An antibody Fv against a bacterial peptide methionine sulfoxide reductase

The binder covers a patch of strands and loops, rich in arginine and lysine, on a bacterial peptide methionine sulfoxide reductase, possibly a single domain of the enzyme. Every structure and binding outcome here comes from computation, and none is measured.

The target sequence is: MASGPKPQYLLRLDELTDGYSVVLYGNKKWGATKTTFTGGRSTKFYAEALDGSDFISLNLYRTRNGPKLKPCEMPAEKVIDFLKNYICFDQP

The starting design is: VH: EVQLVESGGGLVQPGRSLRLSCTTSGFTFSDYSMSWFRQAPGKGLEWVGFIRSKAQGGTAEYAAFVKGRFTISRDDSRSIAYLQMTSLKPEDTAVYYCSRIHPDDKGDDYWGQGTLVTVSS VL: DILMTQTPLSLSVTPGQPASISCKSSQSLTYFDGKTLLYWYLQKPGQSPQLLIYEASNRASGVPERFSGSGSGTDFTLKIRRVEAEDVGVYYCMQVGGGSETFGQGTKVEIK

Binder residues are marked HC (heavy chain) or LC (light chain), and unmarked residues belong to the target. Numbering runs sequentially along each chain. Each trial is compared with the working design, the best so far, and its replacements are dropped unless said to be kept.

Problem: In CDR-H3, HC Gly107 grazes Arg64 and HC Asp108 forms a salt bridge with it. Tell me if HC G107L with HC D108N compromises predicted binding.

Solution: Yes, predicted binding is compromised, and the model finds no reliable pose. Asparagine lacks the charge that complements Arg64, and leucine may crowd the loop, so either could be responsible.

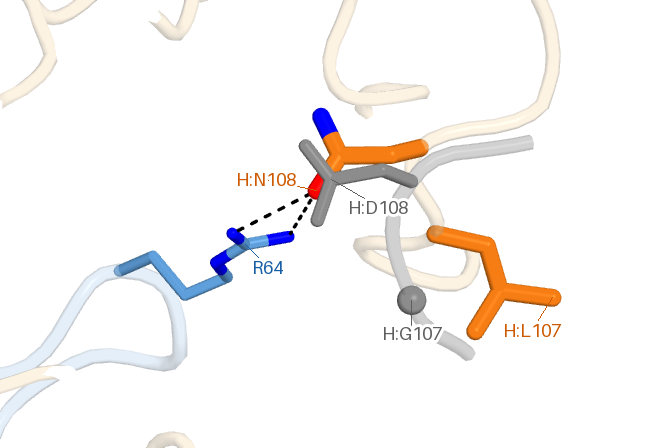
HC G107L and HC D108N near Arg64, with old side chains gray, new ones orange and target residues blue. Here and below, any dashes link polar atoms that lie close in one sampled model; only those that persist from model to model count as bonds in the text.

Problem: HC Asp104, also in CDR-H3, only brushes Asn65. Describe the change in predicted affinity resulting from HC D104T.

Solution: Predicted affinity holds steady. HC Thr104 makes a backbone hydrogen bond to Asn65, while HC Asp105 stops packing there. The acid at HC 104 appears dispensable.

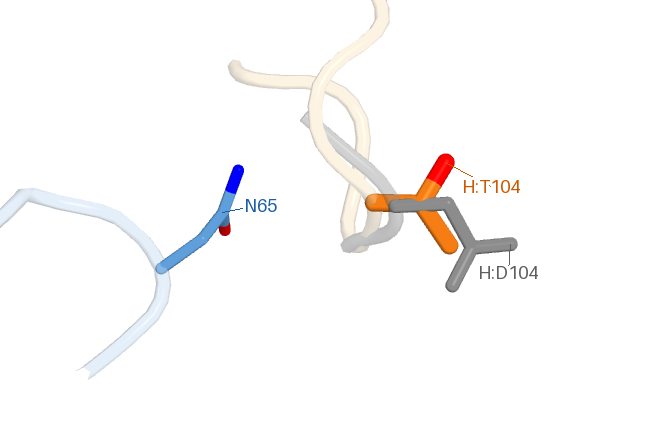
HC D104T beside Asn65.

Problem: HC Gly58 in CDR-H2 has no lasting target contact, and LC Tyr31 in CDR-L1 packs against Tyr61, Lys68 and Lys70. Suppose HC G58Y and LC Y31R are introduced. What happens to predicted binding?

Solution: It likely improves, and both are kept in the working design. LC Arg31 packs only on Tyr61, and HC Tyr58 finds no steady partner. The pose shifts: HC Ser33 hydrogen-bonds to the Arg64 backbone, and HC Arg52 moves its backbone partner from Arg62 to Thr63 and packs on Arg64. This reseating may explain the gain, but neither replacement can be credited alone.

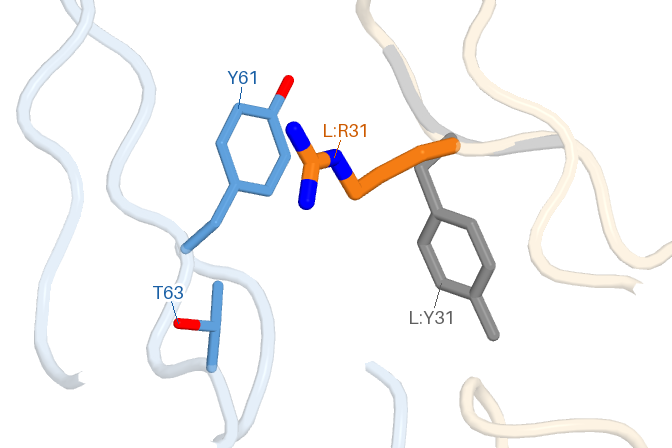
LC Y31R with Tyr61 and Thr63, the old binder overlaid on the new pose.

Problem: HC Ser33 in CDR-H1 hydrogen-bonds to the Arg64 backbone, and LC Gly98 in CDR-L3 skims Thr38. What do you expect from HC S33T with LC G98S?

Solution: Expect roughly unchanged binding. HC Thr33 keeps the bond and adds one to Asn65, and the LC Ser98 backbone bonds to Arg41. These extra contacts bring no clear benefit.

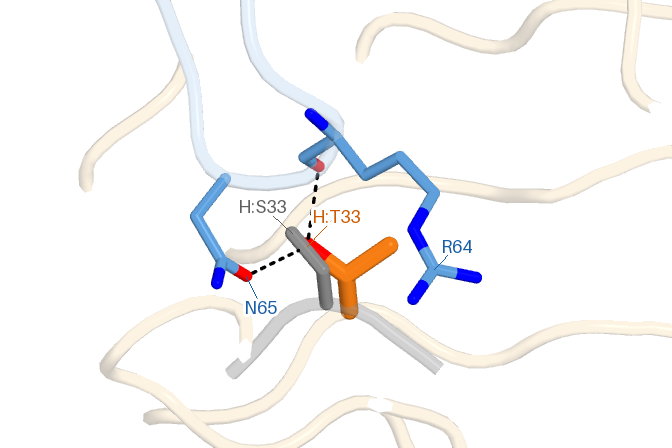
HC S33T beside Arg64 and Asn65.

Problem: The HC Pro103 backbone hydrogen-bonds to Asn65, which HC Asp104 just reaches. Assume HC P103Y and HC D104R are introduced. Is binding predicted to drop?

Solution: Yes, it is predicted to drop sharply, with no dependable pose. Losing proline may loosen CDR-H3, and arginine brings positive charge toward an already basic surface.

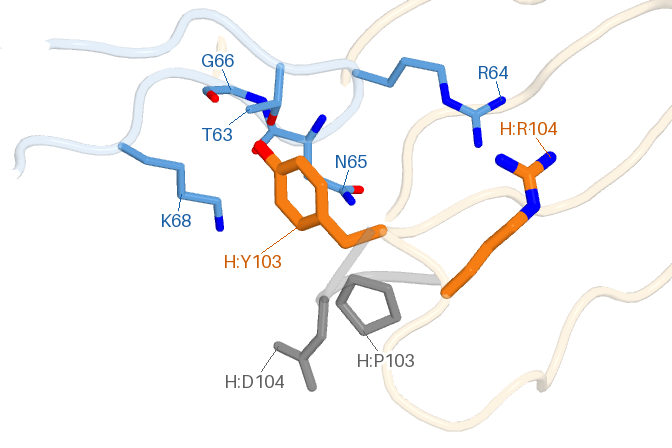
HC P103Y and HC D104R with Thr63 to Gly66 and Lys68.

Problem: HC Arg52 in CDR-H2 bonds to the Thr63 backbone and lies against Arg64, while LC Arg31 rests on Tyr61. Tell me if HC R52D with LC R31I compromises predicted binding.

Solution: Yes, severely, and the model cannot place the binder with confidence. An acid might seem suited to this basic target, but aspartate is short and cannot donate arginine's hydrogen bond. LC Ile31 may share the blame.

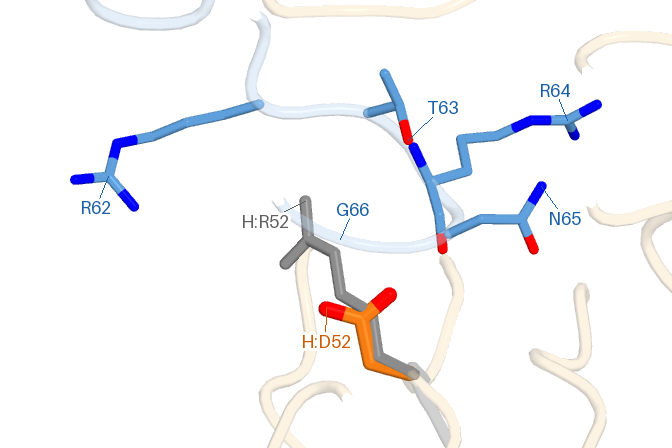
HC R52D beside the stretch from Arg62 to Gly66.

Problem: HC Gly107 sits at the edge of Arg64, and LC Arg31 packs on Tyr61. Describe the change in predicted affinity resulting from HC G107S with LC R31P.

Solution: Predicted affinity falls. HC Ser107 stays peripheral, LC Pro31 holds no steady contact, and HC Asp105 loses a hydrogen bond to Asn65. New contacts from LC Phe32 to Ser42 and LC Asp33 to Lys70 do not compensate. Proline may reshape CDR-L1, though its effect is not isolated.

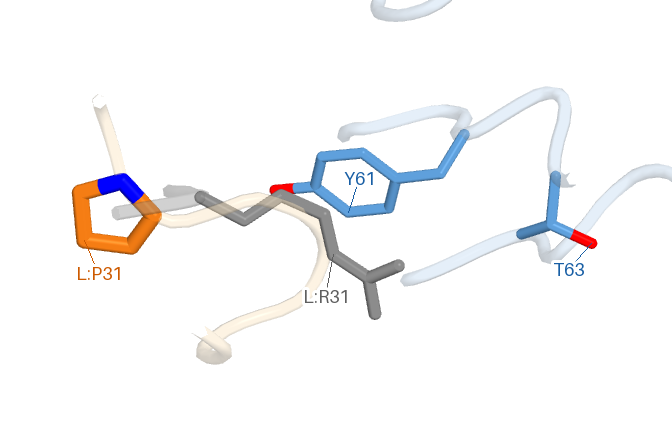
LC R31P with Tyr61 and Thr63.

Problem: LC Ser100 in CDR-L3 makes slight contact with Arg41. Suppose LC S100Y is introduced. What happens to predicted binding?

Solution: Probably little change at all. The ring packs on Gly39 and Arg41, and HC Ser35 bonds to Arg64, but salt bridges from HC Glu61 to Arg41 and LC Glu101 to Arg64 disappear. Gains and losses seem to cancel.

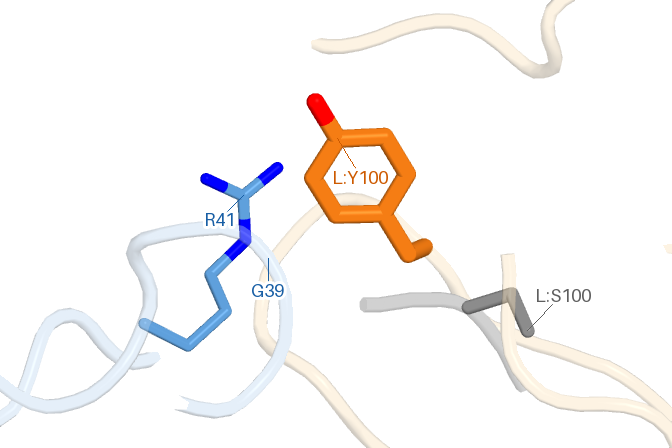
LC S100Y beside Gly39 and Arg41.

Problem: In CDR-L3, LC Gly97 brushes Thr38 and LC Ser100 brushes Arg41. What do you expect from LC G97N with LC S100W?

Solution: Expect much weaker binding, with no credible pose. Tyrosine is tolerated at LC 100, so the larger tryptophan, the asparagine or their combination may distort the loop.

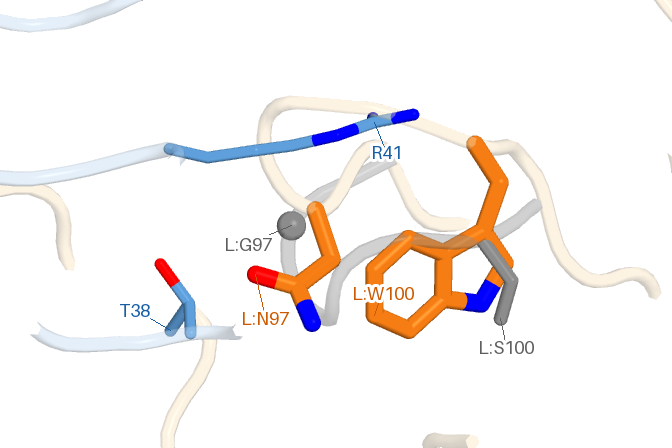
LC G97N and LC S100W with Thr38 and Arg41.

Problem: HC Arg52 engages the Thr63 backbone and Arg64, while LC Gly99 in CDR-L3 skims Thr38 and Arg41. Assume HC R52L and LC G99Y are introduced. Is binding predicted to drop?

Solution: Yes, it is predicted to drop. HC Leu52 packs on Arg64 and Gly66, and LC Tyr99 on Thr38 and Arg41. However, the pose shifts, losing the hydrogen bonds from HC 33, 52 and 103 and the HC Glu61 salt bridge. Added packing apparently cannot replace these polar links.

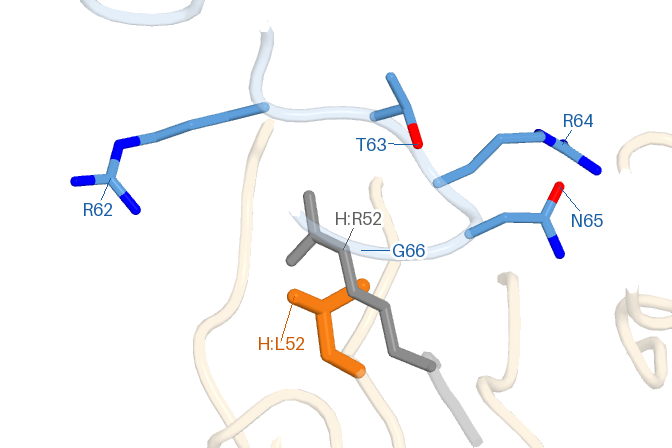
HC R52L alongside Arg62 to Gly66.

Problem: HC Arg52 holds Thr63 and Arg64, and the HC Pro103 backbone holds Asn65. Tell me if HC R52K with HC P103A compromises predicted binding.

Solution: Yes, predicted binding suffers greatly, and no convincing pose emerges. Lysine keeps the charge but lacks arginine's flat, hydrogen-bonding tip, while alanine lacks proline's rigidity. Either loss could matter.

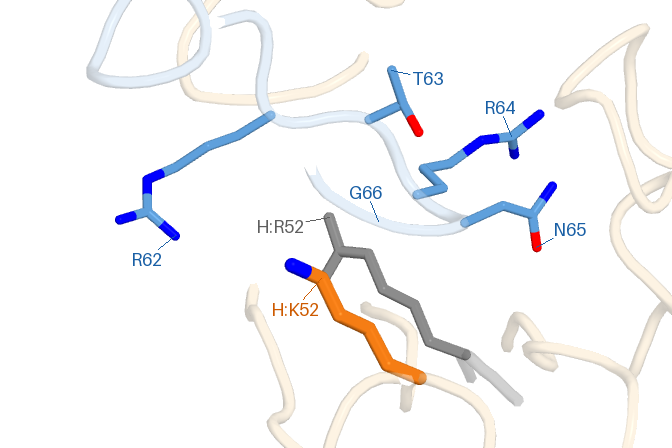
HC R52K facing Arg62 to Gly66.

Problem: HC Ser33 bonds to the Arg64 backbone, and LC Ser100 lightly touches Arg41. Describe the change in predicted affinity resulting from HC S33R with LC S100T.

Solution: Predicted affinity falls steeply, leaving no trustworthy pose. A long, positive side chain crowded against Arg64 is the likelier cause, though the threonine is not tested alone.

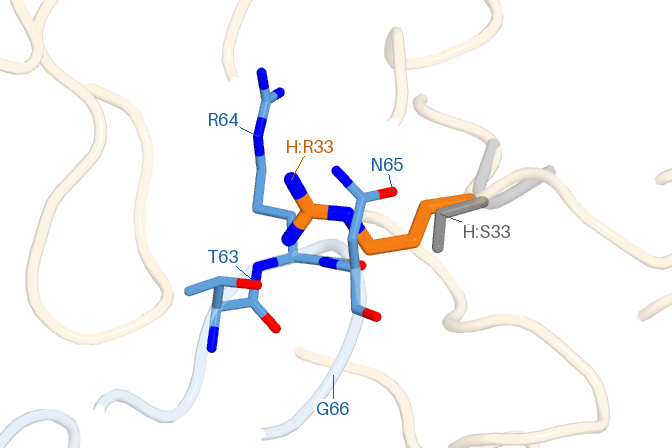
HC S33R beside Thr63 to Gly66.

Problem: LC Phe32 in CDR-L1 packs against Phe37, Lys44, Asn59 and Tyr61. Suppose LC F32Y is introduced. What happens to predicted binding?

Solution: It probably weakens. The ring moves to Tyr61, Lys68 and Lys70, and LC Asp33 loses its hold on Tyr61, although CDR-H2 gains contacts near the target's N-terminus. The added hydroxyl may fit poorly in the original site.

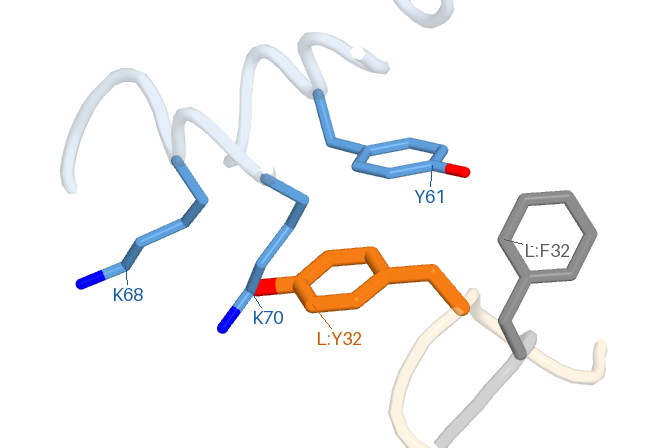
LC F32Y with Tyr61, Lys68 and Lys70, the old binder overlaid on the new pose.

Problem: HC Pro103 meets Asn65 through a backbone hydrogen bond. What do you expect from HC P103I alone?

Solution: Expect far weaker binding, with no reliable pose. Isoleucine has the same backbone carbonyl, so proline probably matters by shaping the loop. That also fits the trials containing tyrosine or alanine here.

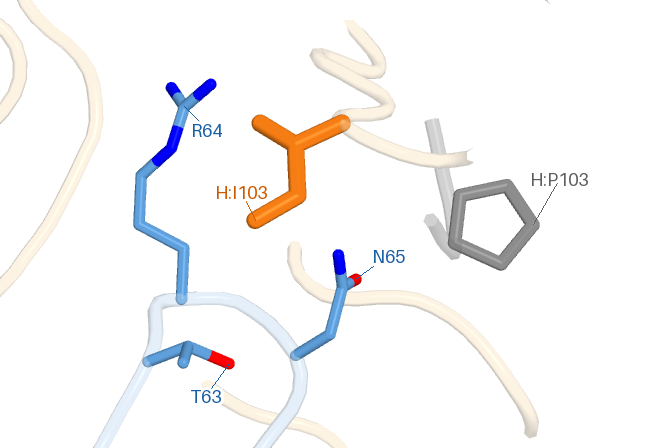
HC P103I beside Thr63, Arg64 and Asn65.

Problem: HC Gly57 in CDR-H2 has no steady partner, and LC Gly99 grazes Thr38 and Arg41. Assume HC G57W and LC G99S are introduced. Is binding predicted to drop?

Solution: No, it is predicted to rise, and both join the working design. HC Trp57 packs on Pro5, Lys6 and Pro7, the LC Ser99 backbone bonds to Arg41, and HC Ser35 bonds to Arg64. A broad aromatic ring plausibly suits the proline-rich stretch, but the serine may contribute too.

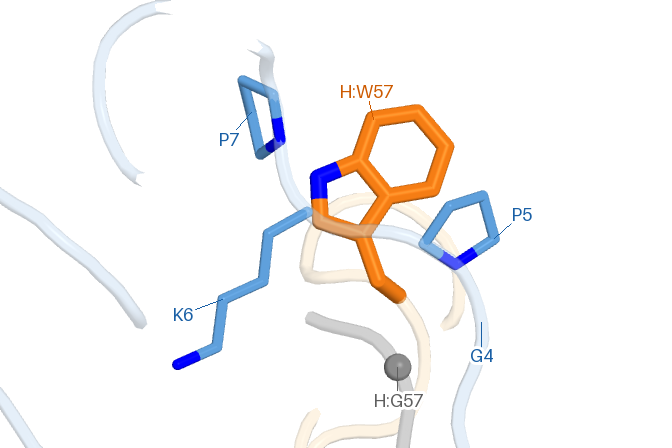
HC G57W with Gly4, Pro5, Lys6 and Pro7.

Problem: HC Ser33 now hydrogen-bonds to both the Arg64 backbone and Asn65. Tell me if HC S33T alone compromises predicted binding.

Solution: No, predicted binding is intact and about level. Threonine preserves both bonds, presumably because it retains the hydroxyl. HC Trp57 gains a bond to the Pro5 backbone, while HC Ser35 loses its bond to Arg64.

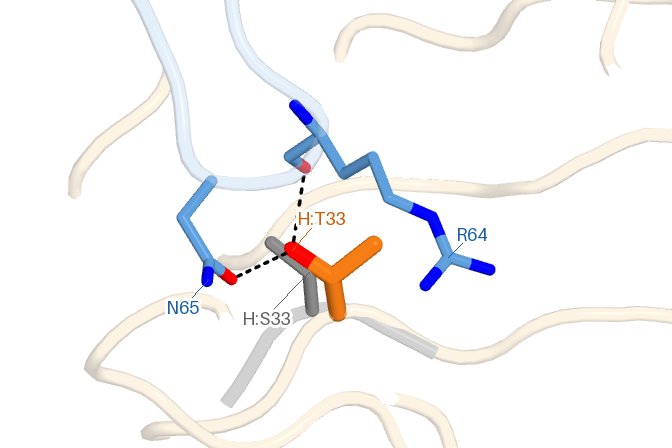
HC S33T next to Arg64 and Asn65.

Problem: LC Gly97 makes glancing contact with Thr38 and Arg41. Describe the change in predicted affinity resulting from LC G97K.

Solution: Predicted affinity rises, and the replacement is kept. LC Lys97 packs on Thr38 and bonds to it through its own backbone, while LC Glu101 gains a salt bridge to Arg41. Lysine makes no salt bridge with the target, so packing and loop positioning are the likelier reasons.

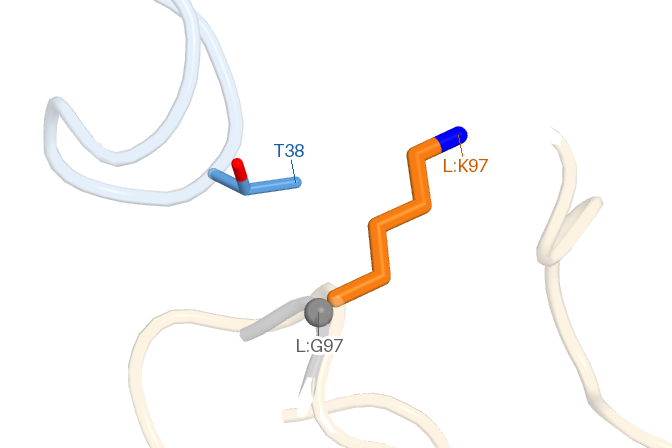
LC G97K beside Thr38.

The best design carries HC G57W, HC G58Y, LC Y31R, LC G97K and LC G99S. It is predicted to bind far better than the start, with moderate confidence in the modelled interface.

Its sequence is: VH: EVQLVESGGGLVQPGRSLRLSCTTSGFTFSDYSMSWFRQAPGKGLEWVGFIRSKAQWYTAEYAAFVKGRFTISRDDSRSIAYLQMTSLKPEDTAVYYCSRIHPDDKGDDYWGQGTLVTVSS VL: DILMTQTPLSLSVTPGQPASISCKSSQSLTRFDGKTLLYWYLQKPGQSPQLLIYEASNRASGVPERFSGSGSGTDFTLKIRRVEAEDVGVYYCMQVKGSSETFGQGTKVEIK

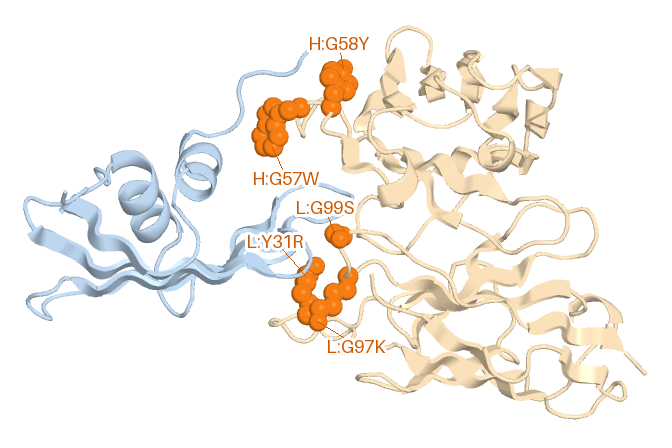
The final complex, with the target pale blue, the binder pale orange and changed side chains as orange spheres.

The predictions favor a close grip on Thr63, Arg64 and Asn65. It comes from a small hydroxyl side chain at HC 33, arginine at HC 52 and proline at HC 103, with HC Phe50 and HC Ile101 packing on Arg64. Acids meet the target's positive charges: HC Asp108 and LC Glu101 at Arg64, HC Glu61 and LC Glu101 at Arg41, and HC Asp105 at Lys68.

Around this center, they favor phenylalanine at LC 32 against Phe37 and Tyr61, and lysine at LC 97 against Thr38. The best model also has LC Arg31 on Tyr61, HC Trp57 on the N-terminal prolines and HC Tyr58 on Met1 and Ala2, though each arrives with another replacement.

The clearest things to avoid are replacing HC Pro103 and adding a hydroxyl to LC Phe32. Paired trials also warn against losing HC Arg52 or HC Asp108, putting arginine at HC 33, and buying extra packing at the cost of the polar contacts around Arg64.